Researcher: A tryptophan sits just ahead of the paired cysteines of our target, a bacterial TlpA family protein disulfide reductase. Its sequence is: MMRACMGRCARVAAMLTGLALCPGVPALASDLRIESPAMPPGDEPRMARELASFAGRPVVVNFWASWCEPCRTEMPALARLSERLAAQDVAVLTVAVSDRDSDAARFMREAGLSLPVLHDRDQRISRAWGARMLPYTVVLDGRHRIVARAQGVVEWDAAAVVERLRRLLE

The starting design is an 85-residue minibinder: DDDDDDDDDNSLYRRLLRFLRENHPDLPDDFHQYMKFYLDNNGDDVSADDLLEFIKQFKKQYFDNGGPYFLQLFDDVKEFLRENQ

Here is the predicted structure of the unmutated complex.
Amino acid sequence: MMRACMGRCARVAAMLTGLALCPGVPALASDLRIESPAMPPGDEPRMARELASFAGRPVVVNFWASWCEPCRTEMPALARLSERLAAQDVAVLTVAVSDRDSDAARFMREAGLSLPVLHDRDQRISRAWGARMLPYTVVLDGRHRIVARAQGVVEWDAAAVVERLRRLLE
Amino acid sequence: DDDDDDDDDNSLYRRLLRFLRENHPDLPDDFHQYMKFYLDNNGDDVSADDLLEFIKQFKKQYFDNGGPYFLQLFDDVKEFLRENQ
């Protein structure tokens, strides 16, 4: 049964894609999508209070969980992005979804990271903001309008990504 | 209070979770938590197609081929959904 069902071997120009996407290697496809500015959902009070603390600053909002391996894999690069964009006053806010507060805190500590964590244990924020698969990232400009999104892992500290975000948020 | 009872309003979802615990007890914790996260974000109208799409996305994210175990998981979930629609 299994042998025949791995159609990747039988059909996919397996020589093109199947071997390149093993776990633990950088994803070849990341989808940082630039969008026309639009206001985010405003009806979740915890997120609204958190964003108010970043008034006037662009914010990269990253939805993750400590149990989500691809999320953990990208988090160091996301922290480097925060540092590279600090001179432009860009903040990174992480939203830990469907996760224990202690587990999210433990991951940050063990990874040596100090990014802010908003806890969304009941998934009201992630649902309102459209985070259906993790990791999911929403980029807000200085007026906190959505200007970009990404579904899945991004090489956040790659020069092309950093430069694209710098231009977008100027 | 325990949400394992079959008299919940979201009975297909709850029955699938019970099925997975009974038939795939060795699934890693991140699979179950990812499953719960994905399905909870689809609201009240989780369909069989939504569940199959989750399994496809999970398999793609962890392995291109998914290995023998994930093919069996996928087939078992398809059969469960066919029987429980």

Modeller: It lays helices 3 and 4 against the target's Trp67, the Gln123 to Arg127 stretch and the loop around Met133. All structures and outcomes here are computed, not measured.

Researcher: What does Q33K do? The binder's Gln33, in helix 3, rests on the target's Trp67.

Modeller: It is predicted to improve binding, and becomes the parent sequence. Lys33 keeps that contact, perhaps helped by the attraction between a cation and an aromatic ring. The binder also shifts, and its Tyr34 loses a hydrogen bond to the target's Leu134 backbone.

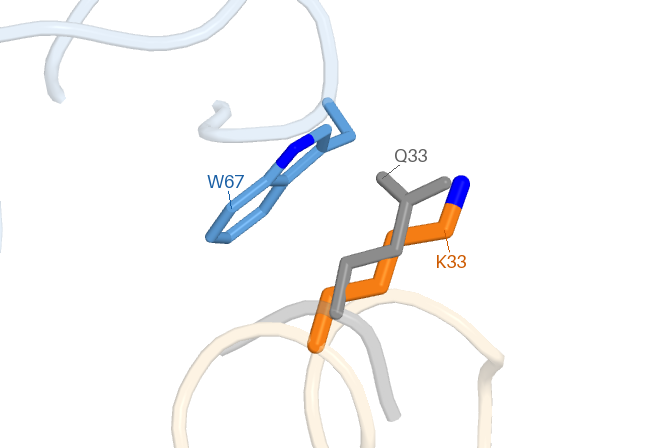
Q33K beside Trp67, with the old side chain gray, the new one orange and target residues blue. The close-ups each come from a single predicted structure, whose polar contacts are dashed; only those that persist from model to model count as bonds in the text.

Researcher: And K33Y/F37L/F54M/Q57R? Lys33 touches Trp67, while Phe37 spreads over the target's Val97, Gln123, Ser126 and Ala131 to Leu134. In helix 4, Phe54 lies on Met133 and Gln57 grazes it.

Modeller: That is a large predicted loss, and the binder cannot be placed reliably. Both helices change together, so no single replacement takes the blame.

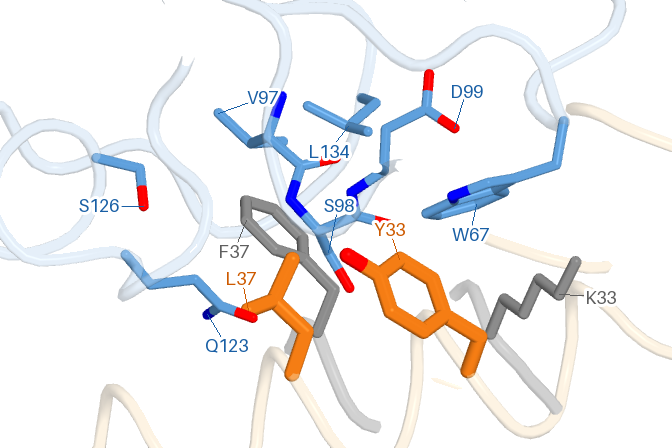
F37L and K33Y overlaid on the parent pose, near Trp67, Val97 and Gln123.

Researcher: What about K33P/F37S/F58Q/Y62R? Besides those same helix 3 positions, it changes Phe58, on the target's Met133, and Tyr62, on its Pro70.

Modeller: Predicted affinity is far lower, with no dependable pose. Proline may disturb helix 3, and swapping aromatics for polar residues probably strips away hydrophobic packing.

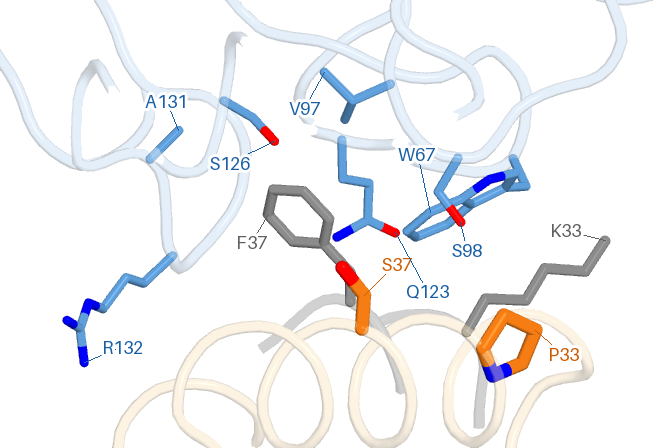
F37S and K33P overlaid on the parent pose, near Trp67, Val97 and Gln123.

Researcher: How does F37V fare, shrinking the ring that lies between Val97 and the Met133 loop?

Modeller: The modelled interface improves, and this variant becomes the parent sequence. Val37 touches the target's Trp67, Val97 and Gln123, and its backbone hydrogen-bonds to Gln123. A compact hydrophobic group may seat the helix better, even though the binder's Asn41 loses hydrogen bonds in the shift.

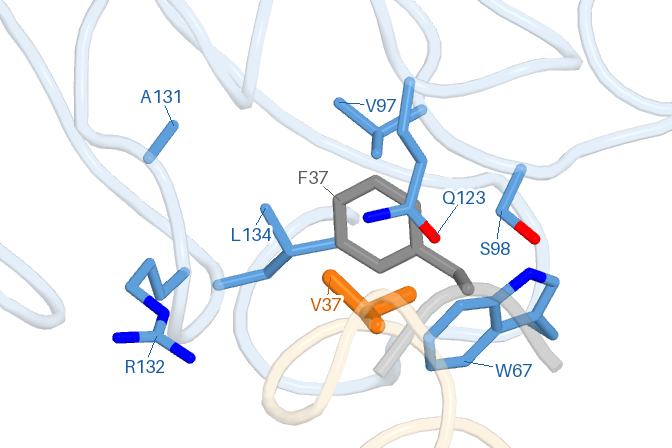
F37V among Trp67, Val97, Gln123 and Leu134.

Researcher: The binder's Tyr34 now leans on the target's Trp67 and Cys68. What happens with Y34Q?

Modeller: It is predicted to be harmless, but no better, so the parent sequence stays. Gln34 meets Trp67, Met133 and Leu134 and hydrogen-bonds to the Leu134 backbone. The binder's Tyr38 and Gln61 slip off Met133, which may cancel the benefit.

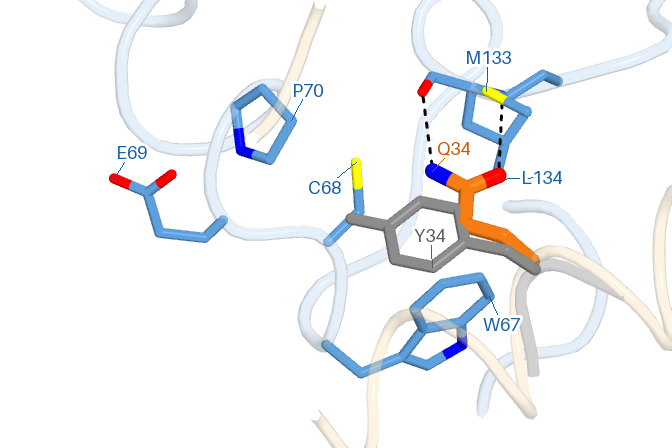
Y34Q near Trp67, Cys68, Met133 and Leu134.

Researcher: And K33W, where lysine lies against Trp67?

Modeller: The modelled interface deteriorates sharply. Trp33 still touches Trp67, but the binder moves and its Tyr62 leaves Met133. The contacts hardly explain so large a drop; a slim, flexible cation may simply fit better than a bulky ring.

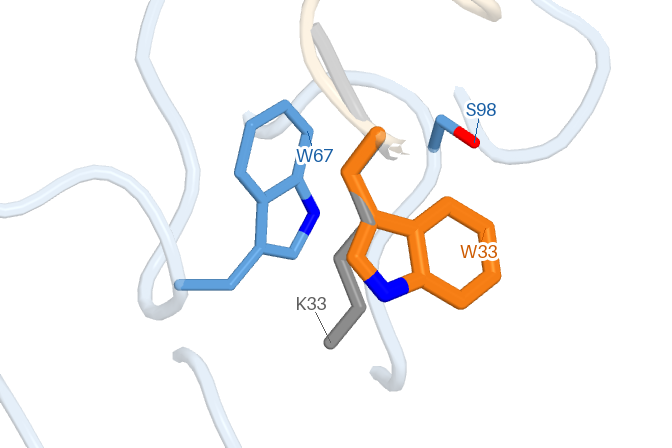
K33W beside Trp67 and Ser98.

Researcher: The binder's Tyr62 contacts Pro70 and Met133 and hydrogen-bonds to the Leu134 backbone. What does Y62F do?

Modeller: It is predicted to impair binding. Phe62 keeps no lasting contact with the target. Only the hydroxyl is removed, so its hydrogen bond probably helps hold the ring in place in this pose.

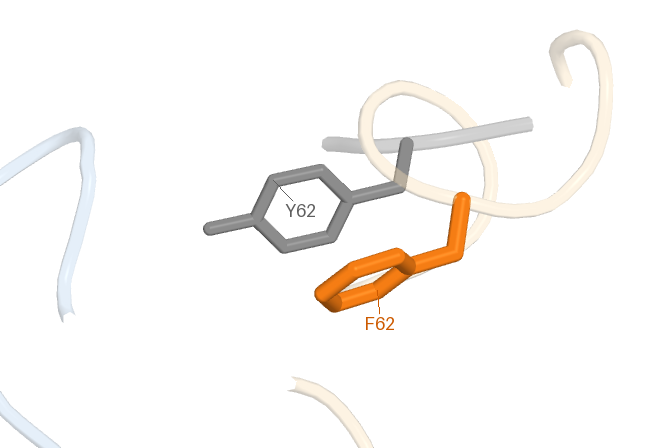
Y62F, with the old binder overlaid on the new pose.

Researcher: Consider V37S/L39W/Q61N/D64N. Val37 sits against Trp67, Val97 and Gln123, Leu39 brushes Arg132, and Asp64 is clear of the target. Gln61, in helix 4, touches Met133 and hydrogen-bonds to Gln151 and the Leu134 backbone.

Modeller: The variant is predicted to be very harmful, leaving no trustworthy pose. Serine may be too polar for position 37, and asparagine too short for 61, but neither is isolated.

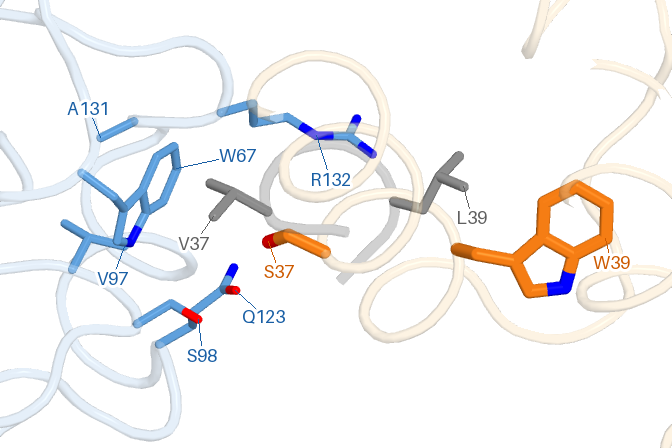
V37S and L39W overlaid on the parent pose, near Trp67, Val97 and Arg132.

Researcher: What of D30E? The binder's Asp30, in helix 3, rests on Trp67.

Modeller: Predicted affinity is lower. Glu30 only skims Trp67, and the binder's Tyr38 loses a backbone hydrogen bond to Arg132, although Asn41 regains its bonds. In this setting the longer acid seems to find no partner.

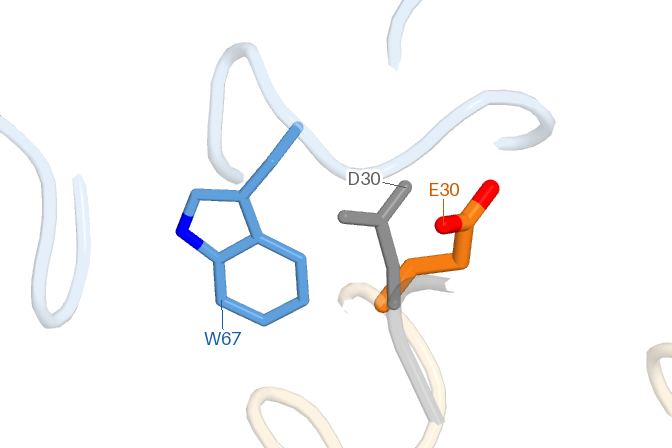
D30E beside Trp67.

Researcher: And P25G/D30E/Y34Q/D40N? Pro25 lies in a loop off the interface, Asp30 and Tyr34 touch Trp67, and Asp40 forms a salt bridge with the target's Arg127.

Modeller: This is a predicted gain, and the new parent sequence. Glu30 touches Trp67 and Cys68 and hydrogen-bonds to the Glu69 backbone. Gln34 bonds to the Leu134 backbone and Asn40 to Gln123, while the binder's Tyr38 pairs backbone to backbone with Arg132. Gly25 makes no contact. Neither D30E nor Y34Q helps alone, so the gain may depend on the combination, or on D40N or P25G.

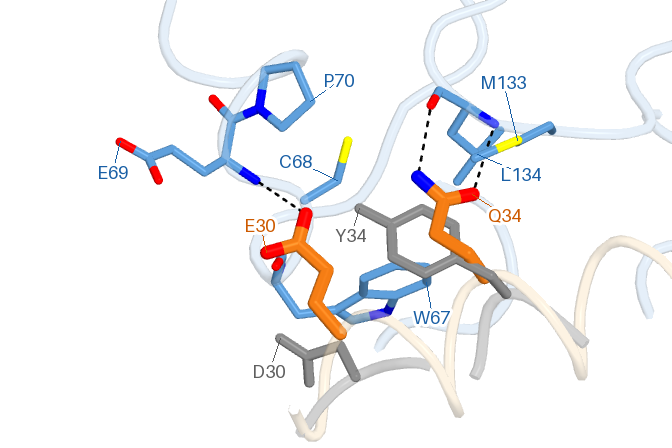
Y34Q and D30E near Trp67, Cys68, Glu69 and Leu134.

Researcher: How about N42Y/Q57N/Q85R? Asn42, in the loop after helix 3, hydrogen-bonds to the target's Arg132. Gln57 touches Met133 and Gln151, and the terminal Gln85 has no regular partner.

Modeller: The result is a predicted loss. Tyr42 keeps the bond and lies against Arg132, and Arg85 stays clear. The shorter Asn57 reaches Met133 but not Gln151, and the binder's Gln61 and Asn41 lose bonds to Gln151 and Ser126. That thinner polar network may be responsible.

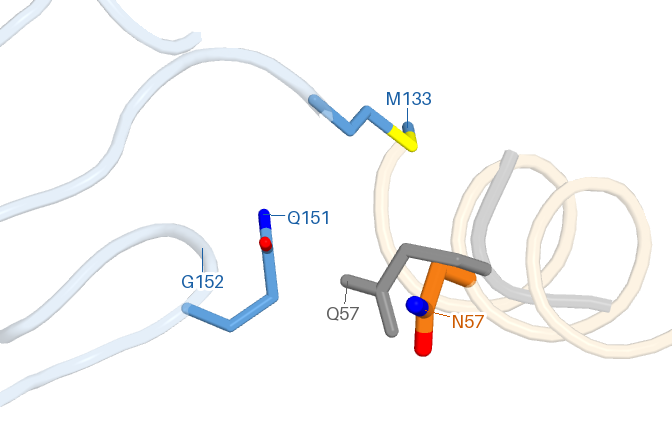
Q57N near Met133, Gln151 and Gly152.

Researcher: What does G66S do, at a binder loop position with no lasting target contact?

Modeller: Predicted affinity is essentially unchanged, and the glycine stays. Ser66 is likewise off the interface, which probably explains it.

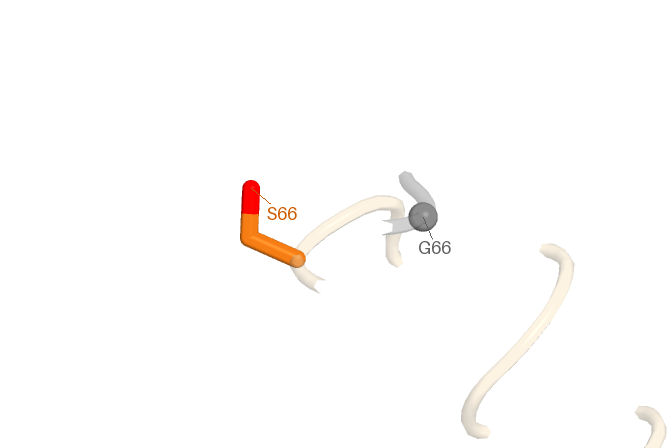
G66S, with the old binder overlaid on the new pose.

Researcher: And Y13H/N42Y/Q61M? Tyr13, in helix 2, is away from the target, and Asn42 bonds to Arg132. Gln61 touches Gly152 and bonds to Gln151 and the Leu134 backbone.

Modeller: The variant is predicted to be helpful and becomes the parent sequence. Met61 trades those hydrogen bonds for packing against Pro70, Met133 and Leu134, a nonpolar patch that should suit it. Tyr42 lies on Arg132, and His13 makes no contact. N42Y appears in both a predicted loss and a predicted gain, so Met61 is a tempting explanation, but no variant isolates it.

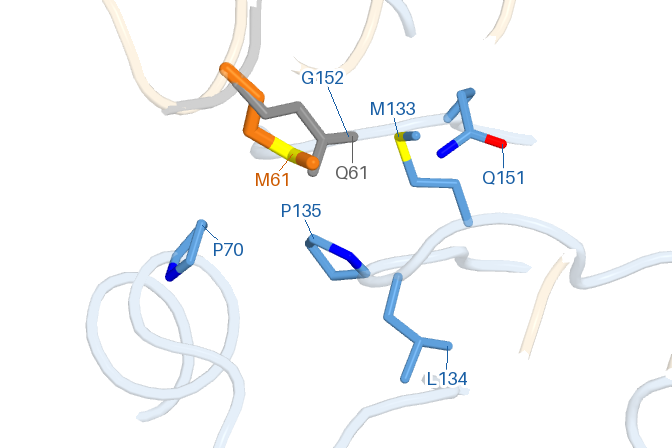
Q61M among Pro70, Met133, Leu134 and Gln151.

Researcher: The binder's Asn41 touches Arg127 and hydrogen-bonds to Gln123, Ser126 and the Ala131 backbone. What happens with N41Y?

Modeller: The modelled interface is about as good as before, and the asparagine is kept. Tyr41 gives up those bonds and lies against the target's Arg127, Gly130 and Arg132. Ring packing apparently makes up for them.

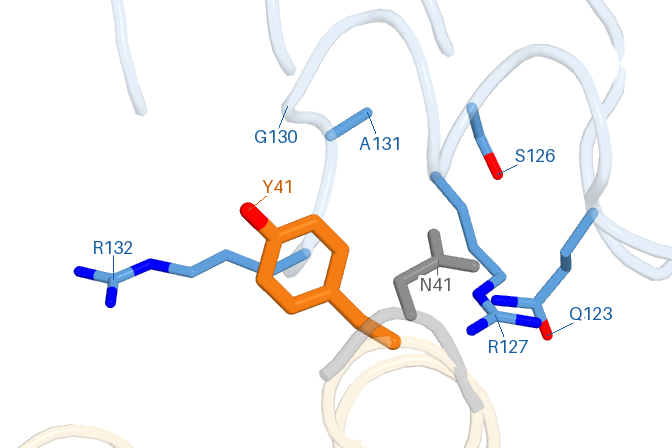
N41Y near Gln123, Ser126, Arg127 and Arg132.

Researcher: And F58W, where the binder's Phe58 lies on Met133?

Modeller: It is predicted to be neutral, and is not carried forward. Trp58 also lies on Met133, suggesting that either ring covers the methionine adequately.

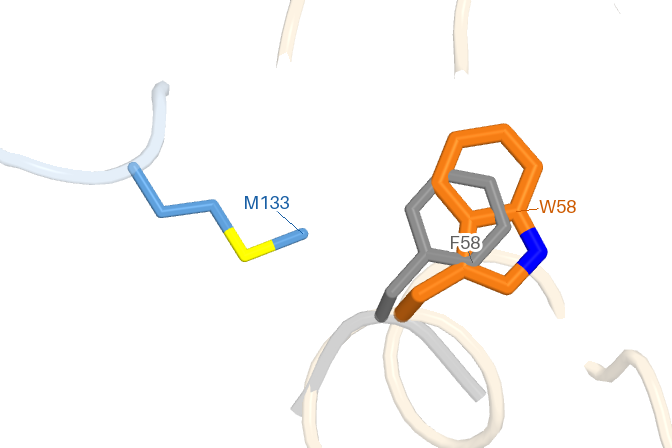
F58W beside Met133.

Researcher: Which design comes out best overall?

Modeller: The one carrying Y13H/P25G/D30E/Q33K/Y34Q/F37V/D40N/N42Y/Q61M. Its interface is confidently modelled, and its predicted affinity is far higher than at the start: DDDDDDDDDNSLHRRLLRFLRENHGDLPDEFHKQMKVYLNNYGDDVSADDLLEFIKQFKKMYFDNGGPYFLQLFDDVKEFLRENQ

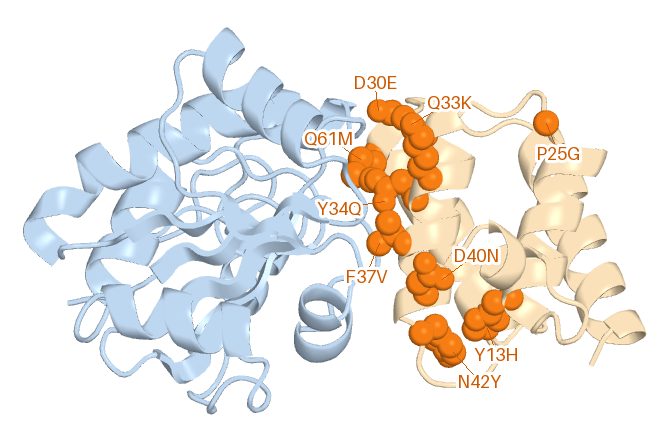
The final complex, with the target pale blue, the binder pale orange and side chains that differ from the start as orange spheres.

Researcher: So what does this target want from a binder?

Modeller: Along helix 3, the predictions favor lysine at 33 against the target's Trp67 and a compact hydrophobic residue at 37 between Trp67, Val97 and Gln123. Glu30 and Gln34 reach exposed target backbone at Glu69 and Leu134, but are favored only within a combination. Asn40 and Asn41 supply amides for Gln123 and Ser126, though 41 also accepts tyrosine, and Tyr38 and Tyr42 lie on Arg132.

On helix 4, they favor covering the target's Met133 and Pro70 with largely hydrophobic side chains: Phe54, phenylalanine or tryptophan at 58, Met61 and Tyr62, with Gln57 alongside. They argue against tryptophan at 33, removing the Tyr62 hydroxyl, lengthening Asp30 on its own, and combinations that replace hydrophobic contact residues such as 37 with serine or other polar side chains.